# Side chain by side chain: a minibinder for an HI0074 family protein

The target is a nucleotidyltransferase substrate binding protein of the HI0074 family, from Bacillota, possibly just one domain of it.

Target sequence: MKKLDNFSNCLTVLKNADFKMADNNEIYRTGVIGQFNLTFELAWKALQEVMKQHGVTDAQTGSPREILQLGYKLGFI

Starting design, a 90-residue minibinder: MSEEEKELYELLLSLLKEKGNSPSSLDLIALLFVLGSIASREEEDSDELLEEIEEEIEKVKNKDLKKDLKTAIRAVKLAKKDKKEKKKKQ

Backbone model:
Amino acid sequence: MKKLDNFSNCLTVLKNADFKMADNNEIYRTGVIGQFNLTFELAWKALQEVMKQHGVTDAQTGSPREILQLGYKLGFI
Amino acid sequence: MSEEEKELYELLLSLLKEKGNSPSSLDLIALLFVLGSIASREEEDSDELLEEIEEEIEKVKNKDLKKDLKTAIRAVKLAKKDKKEKKKKQ
């Protein structure tokens, strides 16, 4: 699934970041934080897509929190 | 702690307990999303929650999951530090 692959790639980039440099370099820090925010967005979108593919249309209009709670309730996570 | 934060924290703990040995990709996604949701909060409880979450992460037996969750925690702490530093300059 493309969105799951994008999430995994994005997380890998974050795992390779130099967190010591991020502590001491404001520009580098902004980049690492941006990478985390992108990873977070991709996680939300991936869960939403999987639920859509299994016929759960309520997940398409909910807030990120509602999507998580619904996914847990229905057994996807 | 708000009702929303309590629900997110309890979900995180349930996922770690139930899935920490053999997580699916969706379980990792959910764990990272819960961590990101907690990171967006500025309440005093969020710092205490992060400490508790770190303790629970150390109990995770799957090494790949533990490493991924530790990376997420480092990013959350970095984001909170950055937000505090920018507040001081305003």

The site is largely helical and hydrophobic. The binder's helix 2 lies against the target's Phe7, Phe40 and Leu68, helix 4 covers the target's Leu14, Phe19, Ile33 and Phe36, and helix 1 reaches the target's Arg65 and Tyr72.

All structures and effects on binding here are computed, so treat them as plausible estimates rather than measurements. Each step makes swaps in the binder and is compared with the working design, the best so far.

## Step 1: Positions 29 and 71

Isoleucine 29 goes to leucine and threonine 71 to glycine. Ile29 packs on the target's Leu4, Phe7 and Ala43, and Thr71 on its Leu14, Lys15 and Phe19.

Predicted binding is much weaker, so the starting design stays. The complex is too uncertain to read contacts from. Glycine removes a side chain and tends to loosen helices, but either swap could be responsible.

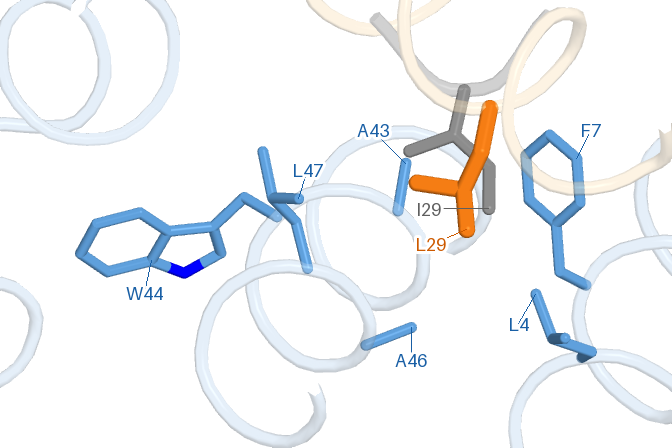
Isoleucine 29 to leucine near the target's Leu4, Phe7 and Ala43, with the old side chain gray, the new one orange and target residues blue. Throughout, dashed lines are the polar contacts of just the one model drawn; the text goes by what most predictions agree on, which may be fewer bonds.

## Step 2: Positions 36 and 82

Glycine 36, which grazes the target's Phe36 and Phe40, changes to isoleucine. So does aspartate 82, which contacts the target's Ile33 and forms a salt bridge with its Arg29.

The pair is expected to reduce affinity sharply and is dropped. No reliable binding arrangement emerges. Position 36 may lack room for a branched side chain, though that is only a guess.

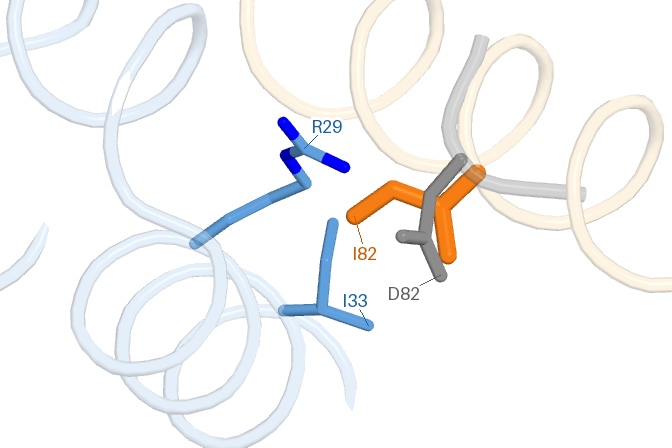
Aspartate 82 to isoleucine, with the target's Arg29 and Ile33.

## Step 3: Positions 37 and 40

The swaps are serine 37 to methionine and serine 40 to glutamine. Ser37 only brushes the target's Phe40, and Ser40 has no lasting contact.

This is expected to be a much stronger binder, and it becomes the working design. Met37 packs on the target's Phe40, Pro64 and Arg65, while Gln40 also settles against Phe40. Longer side chains probably cover surface the serines could not reach, though their separate contributions are unknown.

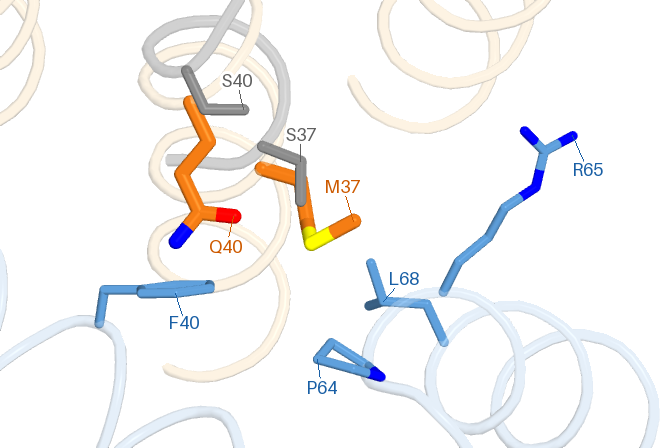
Serine 37 to methionine and serine 40 to glutamine, by the target's Phe40, Pro64 and Arg65.

## Step 4: Positions 11 and 12

In helix 1, leucine 11 becomes aspartate and leucine 12 becomes valine. Leu11 rests on the target's Tyr72, whereas Leu12 has no steady partner on the target.

The change is computed to be highly unfavorable and is discarded. Asp11 still meets Tyr72, and Val12 reaches the target's Leu68, but helix 2 loses several contacts. A charge on this hydrophobic patch may disturb the fit.

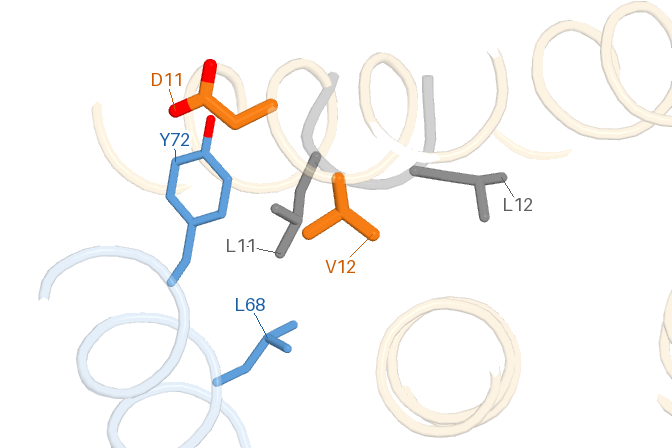
Leucine 11 to aspartate and leucine 12 to valine, near the target's Leu68 and Tyr72.

## Step 5: Position 4

Glutamate 4, which lies against the target's Arg65 and forms a salt bridge with it, changes to phenylalanine.

Predicted binding is stronger, so Phe4 joins Met37 and Gln40 in the working design. The salt bridge is gone, but the ring packs on Arg65. Aromatic rings can stack well against arginine, which may be worth more here than a charge pair competing with water.

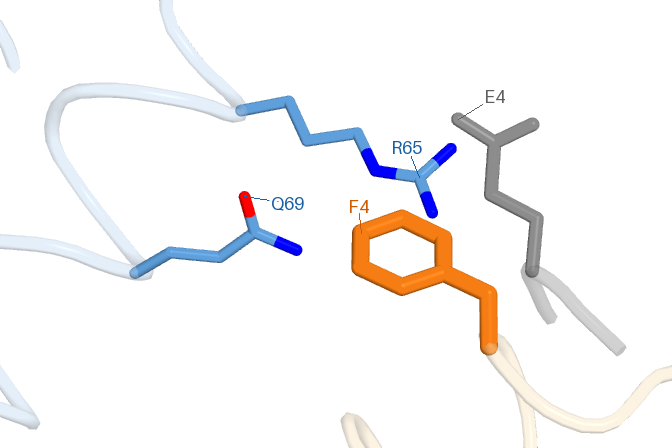
Glutamate 4 to phenylalanine, with the target's Arg65 and Gln69.

## Step 6: Position 12

Leucine 12 to valine is now made alone. The leucine makes no consistent contact with the target.

The swap is expected to reduce affinity, and Leu12 stays. Valine makes no steady contact either, so the interface offers little explanation. Its lower preference for helices could matter within the binder itself.

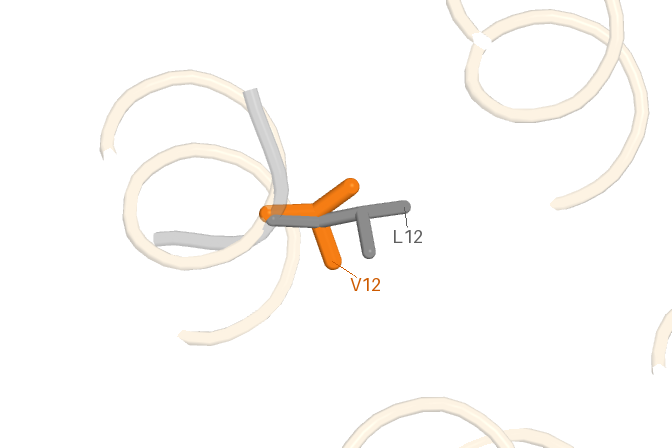
Leucine 12 to valine, with no target residue close enough to draw.

## Step 7: Positions 20 and 37

Glycine 20 goes to alanine and methionine 37 to aspartate. Gly20 sits in a loop with no regular target contact, while Met37 lies against the target's Phe40, Pro64 and Arg65.

The result is expected to be a far weaker binder and is set aside. Asp37 gains a salt bridge to Arg65 but no longer packs on Phe40 or Pro64. Hydrophobic coverage seems more valuable here than charge pairing, although Ala20 could also strain the loop.

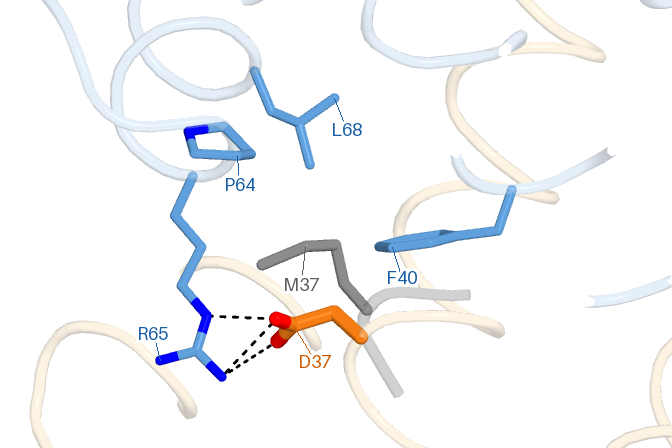
Methionine 37 to aspartate, beside the target's Phe40, Pro64 and Arg65.

## Step 8: Position 28

Leucine 28, packed against the target's Phe7 and Leu11, changes to alanine.

Predicted binding is weaker, so the leucine is kept. Ala28 hardly reaches Phe7, and the binder's Leu32 loses touch with the target's Thr39. A methyl group is probably too short to cover this hydrophobic patch.

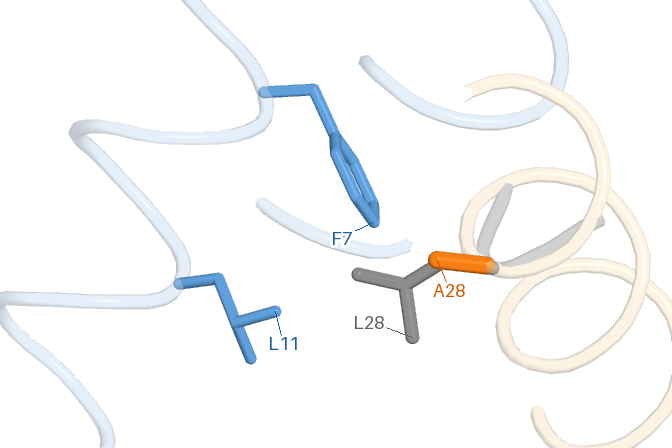
Leucine 28 to alanine, with the target's Phe7 and Leu11.

## Step 9: Positions 75 and 81

Helix 4 takes alanine 75 to isoleucine and lysine 81 to arginine. Ala75 nestles among the target's Leu14, Phe19 and Phe36, and Lys81 just skims its Asp23.

Together they are computed to be strongly unfavorable, and neither is kept. Ile75 adds the target's Val32 to its neighbors and Arg81 forms a salt bridge with Asp23, yet helix 2 loses contacts. The bulkier isoleucine may wedge the partners out of alignment.

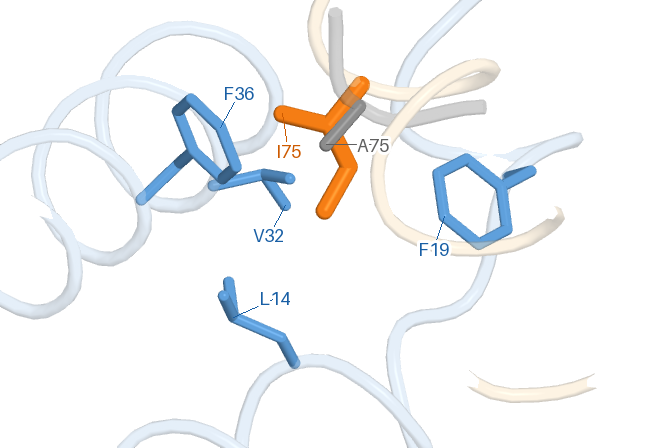
Alanine 75 to isoleucine, among the target's Leu14, Phe19, Val32 and Phe36.

## Step 10: Positions 11 and 29

Leucine 11 to aspartate is paired with isoleucine 29 to leucine. In the working design, Leu11 touches the target's Leu68 and Tyr72, and Ile29 its Leu4, Phe7, Ala43 and Ala46.

Predicted binding is far weaker, and the working design stands. Leu29 keeps the same partners, whereas Asp11 loses Leu68. That makes the aspartate the likelier cause, without clearing the leucine.

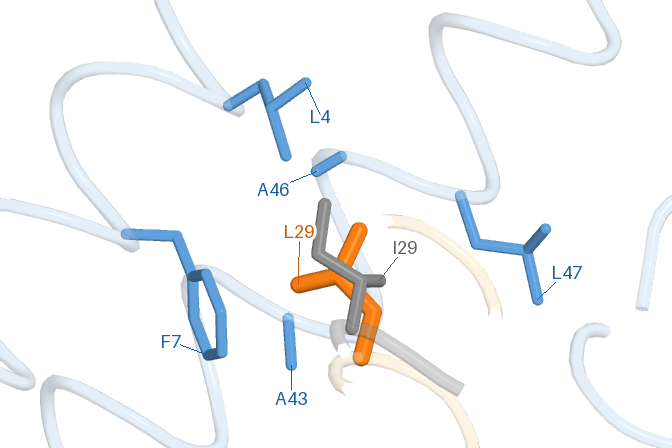
Isoleucine 29 to leucine, near the target's Leu4, Phe7, Ala43 and Ala46.

## Step 11: Positions 40 and 75

Glutamine 40 becomes asparagine and alanine 75 becomes glycine. Gln40 leans on the target's Phe40, and Ala75 on its Leu14, Phe19 and Phe36.

These swaps are expected to reduce affinity greatly and are not carried forward. Asn40 scarcely reaches Phe40, while Gly75 loses Leu14 and only grazes the phenylalanines. Each removes just one carbon, suggesting that a close fit matters at one or both positions.

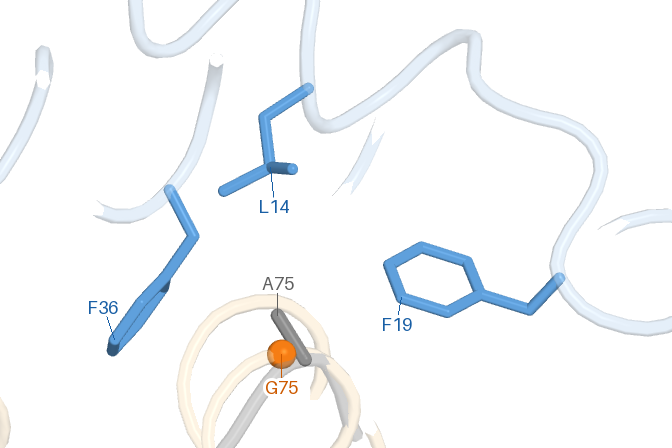
Alanine 75 to glycine, with the target's Leu14, Phe19 and Phe36.

## Step 12: Positions 9 and 11

Here tyrosine 9 changes to glutamate and leucine 11 to aspartate. Tyr9 has no stable target contact, and Leu11 sits against the target's Leu68 and Tyr72.

The variant is expected to be a much weaker binder and is left behind. Glu9 finds no target partner. Asp11 hydrogen bonds to Tyr72 but loses Leu68, and the new bond probably cannot repay the cost of partly burying a charge.

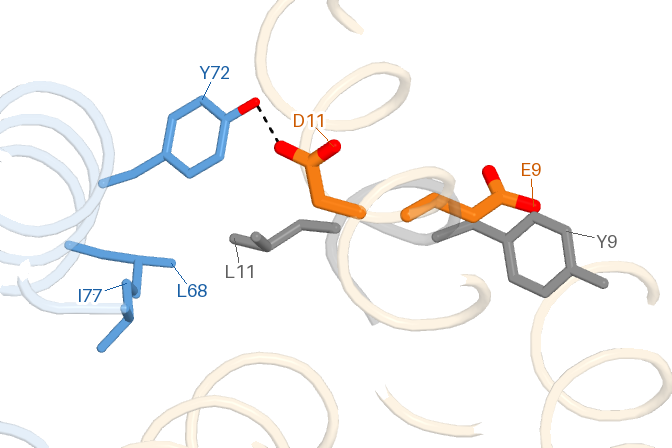
Leucine 11 to aspartate and tyrosine 9 to glutamate, with the target's Leu68, Tyr72 and Ile77.

## Step 13: Position 30

Alanine 30, which touches Ile77 in a loop of the target, goes to leucine.

This single swap is computed to be very unfavorable, so Ala30 remains. Leu30 still meets Ile77, but the binder's Leu11, Leu32 and Phe33 lose the target's Leu68, Thr39 and Ile67, respectively. Other contacts form instead, suggesting that the extra bulk shifts the helices.

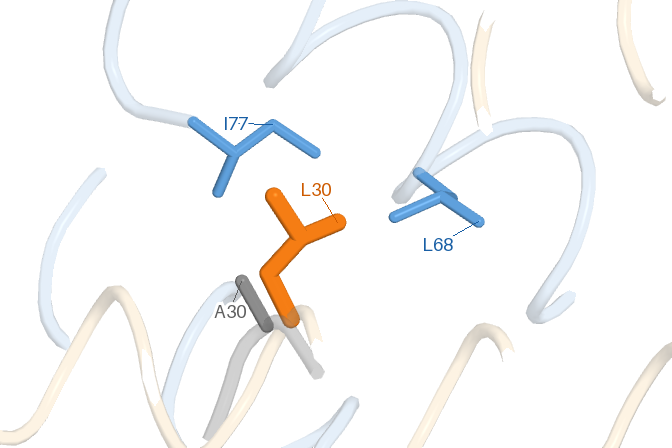
Alanine 30 to leucine, near the target's Leu68 and Ile77.

## Step 14: Positions 11 and 30

Leucine 11 to aspartate comes with alanine 30 to leucine. The original residues cover the target's Leu68 and Tyr72, and its Ile77, respectively.

Predicted binding is again much weaker, and both swaps are dropped. Asp11 hydrogen bonds to Tyr72, Leu30 has no steady target contact, and the binder's Phe4 leaves the target's Arg65. Since Leu30 alone is predicted to be so costly, this says little about the aspartate.

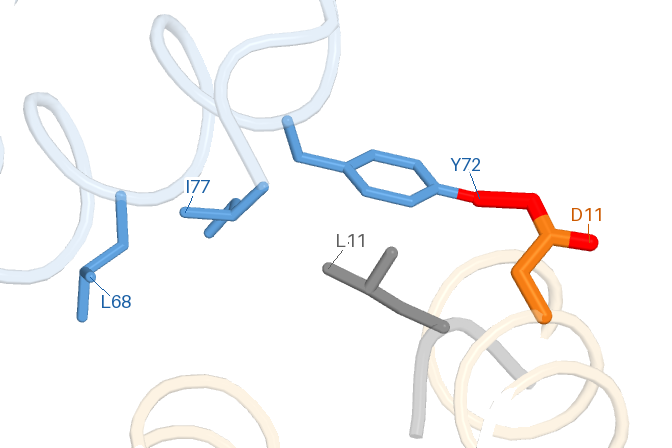
Leucine 11 to aspartate, beside the target's Leu68, Tyr72 and Ile77.

## Step 15: Positions 32 and 82

The swaps are leucine 32 to tyrosine and aspartate 82 to glutamate. Leu32 packs on the target's Phe7 and Thr39, while Asp82 touches its Ile33 and pairs with its Arg29.

The combination is expected to reduce affinity and is not adopted. Tyr32 also reaches the target's Leu11 and Phe36, and Glu82 keeps Ile33 but loses Arg29. The binder's Asp68 and Ala75 lose hydrophobic contacts, so the large ring may be crowding helix 4.

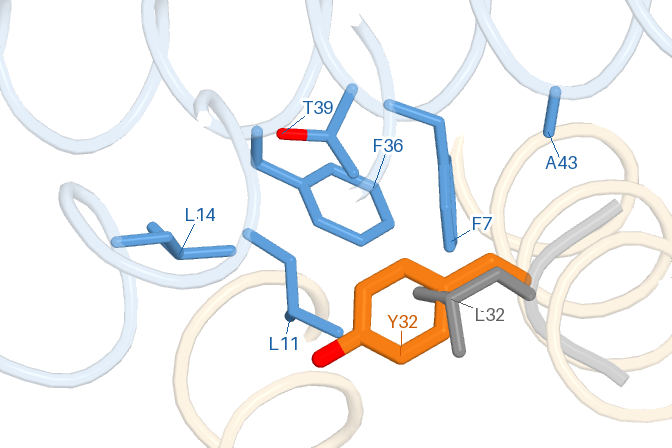
Leucine 32 to tyrosine, among the target's Phe7, Leu11, Phe36 and Thr39.

## Step 16: Positions 82 and 85

Aspartate 82 changes to phenylalanine and glutamate 85 to lysine. Asp82 contacts the target's Ile33 and forms a salt bridge with its Arg29, which Glu85 only brushes.

Predicted binding is essentially unchanged, and the working design is retained. Phe82 packs on Arg29, and Lys85 has no lasting contact. The salt bridge appears replaceable, perhaps because the ring lying against arginine compensates.

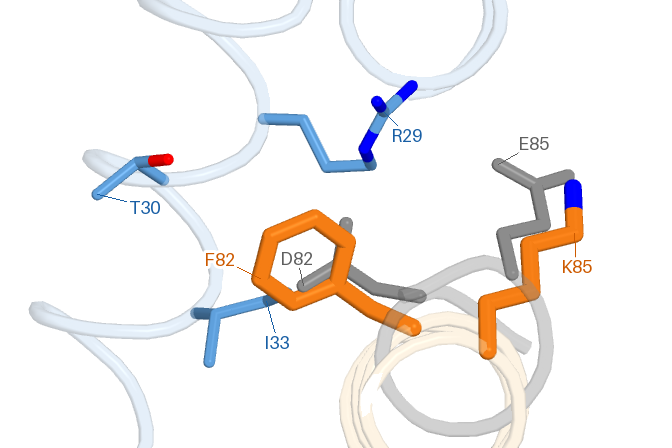
Aspartate 82 to phenylalanine and glutamate 85 to lysine, by the target's Arg29, Thr30 and Ile33.

## Step 17: Positions 15 and 32

Leucine 15 becomes phenylalanine and leucine 32 becomes asparagine. Leu15 lightly touches the target's Ile77, and Leu32 rests on its Phe7 and Thr39.

The pair is computed to be strongly unfavorable and is discarded. Phe15 makes no steady target contact, Asn32 keeps only Phe7, and the binder's Leu28 loses the target's Phe7 and Leu11. A short polar amide probably suits this patch poorly, though Phe15 may contribute.

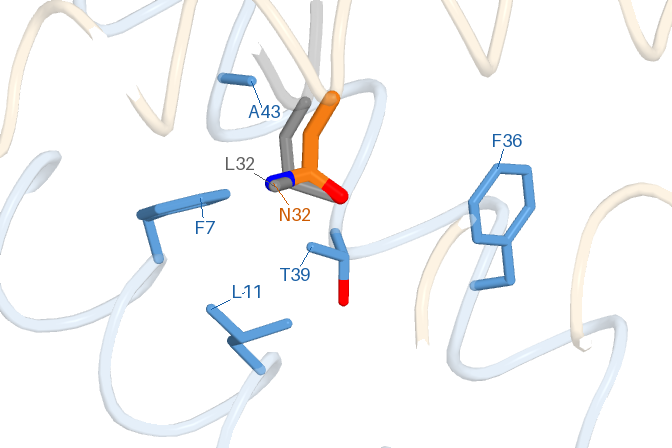
Leucine 32 to asparagine, with the target's Phe7, Leu11 and Thr39.

## What this target wants

The best design comes from step 5 and carries glutamate 4 to phenylalanine, serine 37 to methionine and serine 40 to glutamine. Its interface is confidently modelled, and predicted binding is much stronger than at the start.

Final design: MSEFEKELYELLLSLLKEKGNSPSSLDLIALLFVLGMIAQREEEDSDELLEEIEEEIEKVKNKDLKKDLKTAIRAVKLAKKDKKEKKKKQ

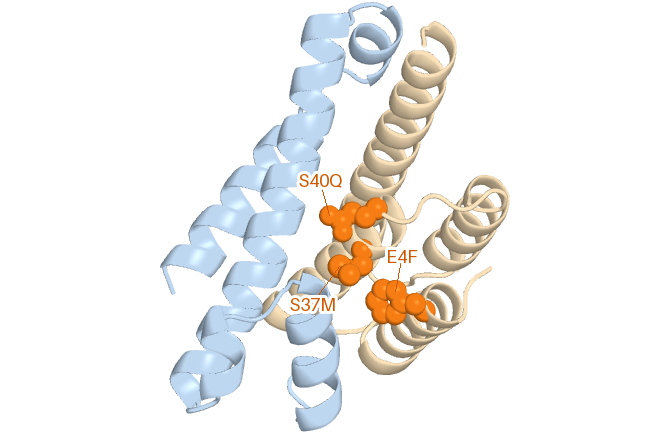
The whole final complex, with the target pale blue, the binder pale orange and side chains that differ from the start as orange spheres.

The predictions favor closely fitted hydrophobic packing. On the binder's helix 2, Leu28, Ile29 and Leu32 cover the target's Phe7, while Phe33, never varied, sits among the target's Phe40, Trp44 and Leu68. Long, uncharged side chains at binder positions 37 and 40 extend that coverage over the target's Phe40. Helix 1 does best with an aromatic ring at 4, against the target's Arg65, and leucines at 11 and 12.

On helix 4, the binder's Thr71, Ala75 and Leu78 surround the target's Phe19, with Asp68 and Asp82 pairing with the target's Lys15 and Arg29. Position 82 also appears to tolerate phenylalanine.

The predictions argue against enlarging the binder's Ala30 or trimming its Leu28. Less certainly, since these swaps came in pairs, they disfavor aspartate at 11 or 37, tyrosine or asparagine at 32, and a larger or smaller residue at 75. Above all, they discourage giving up snug hydrophobic contact for a new salt bridge or hydrogen bond.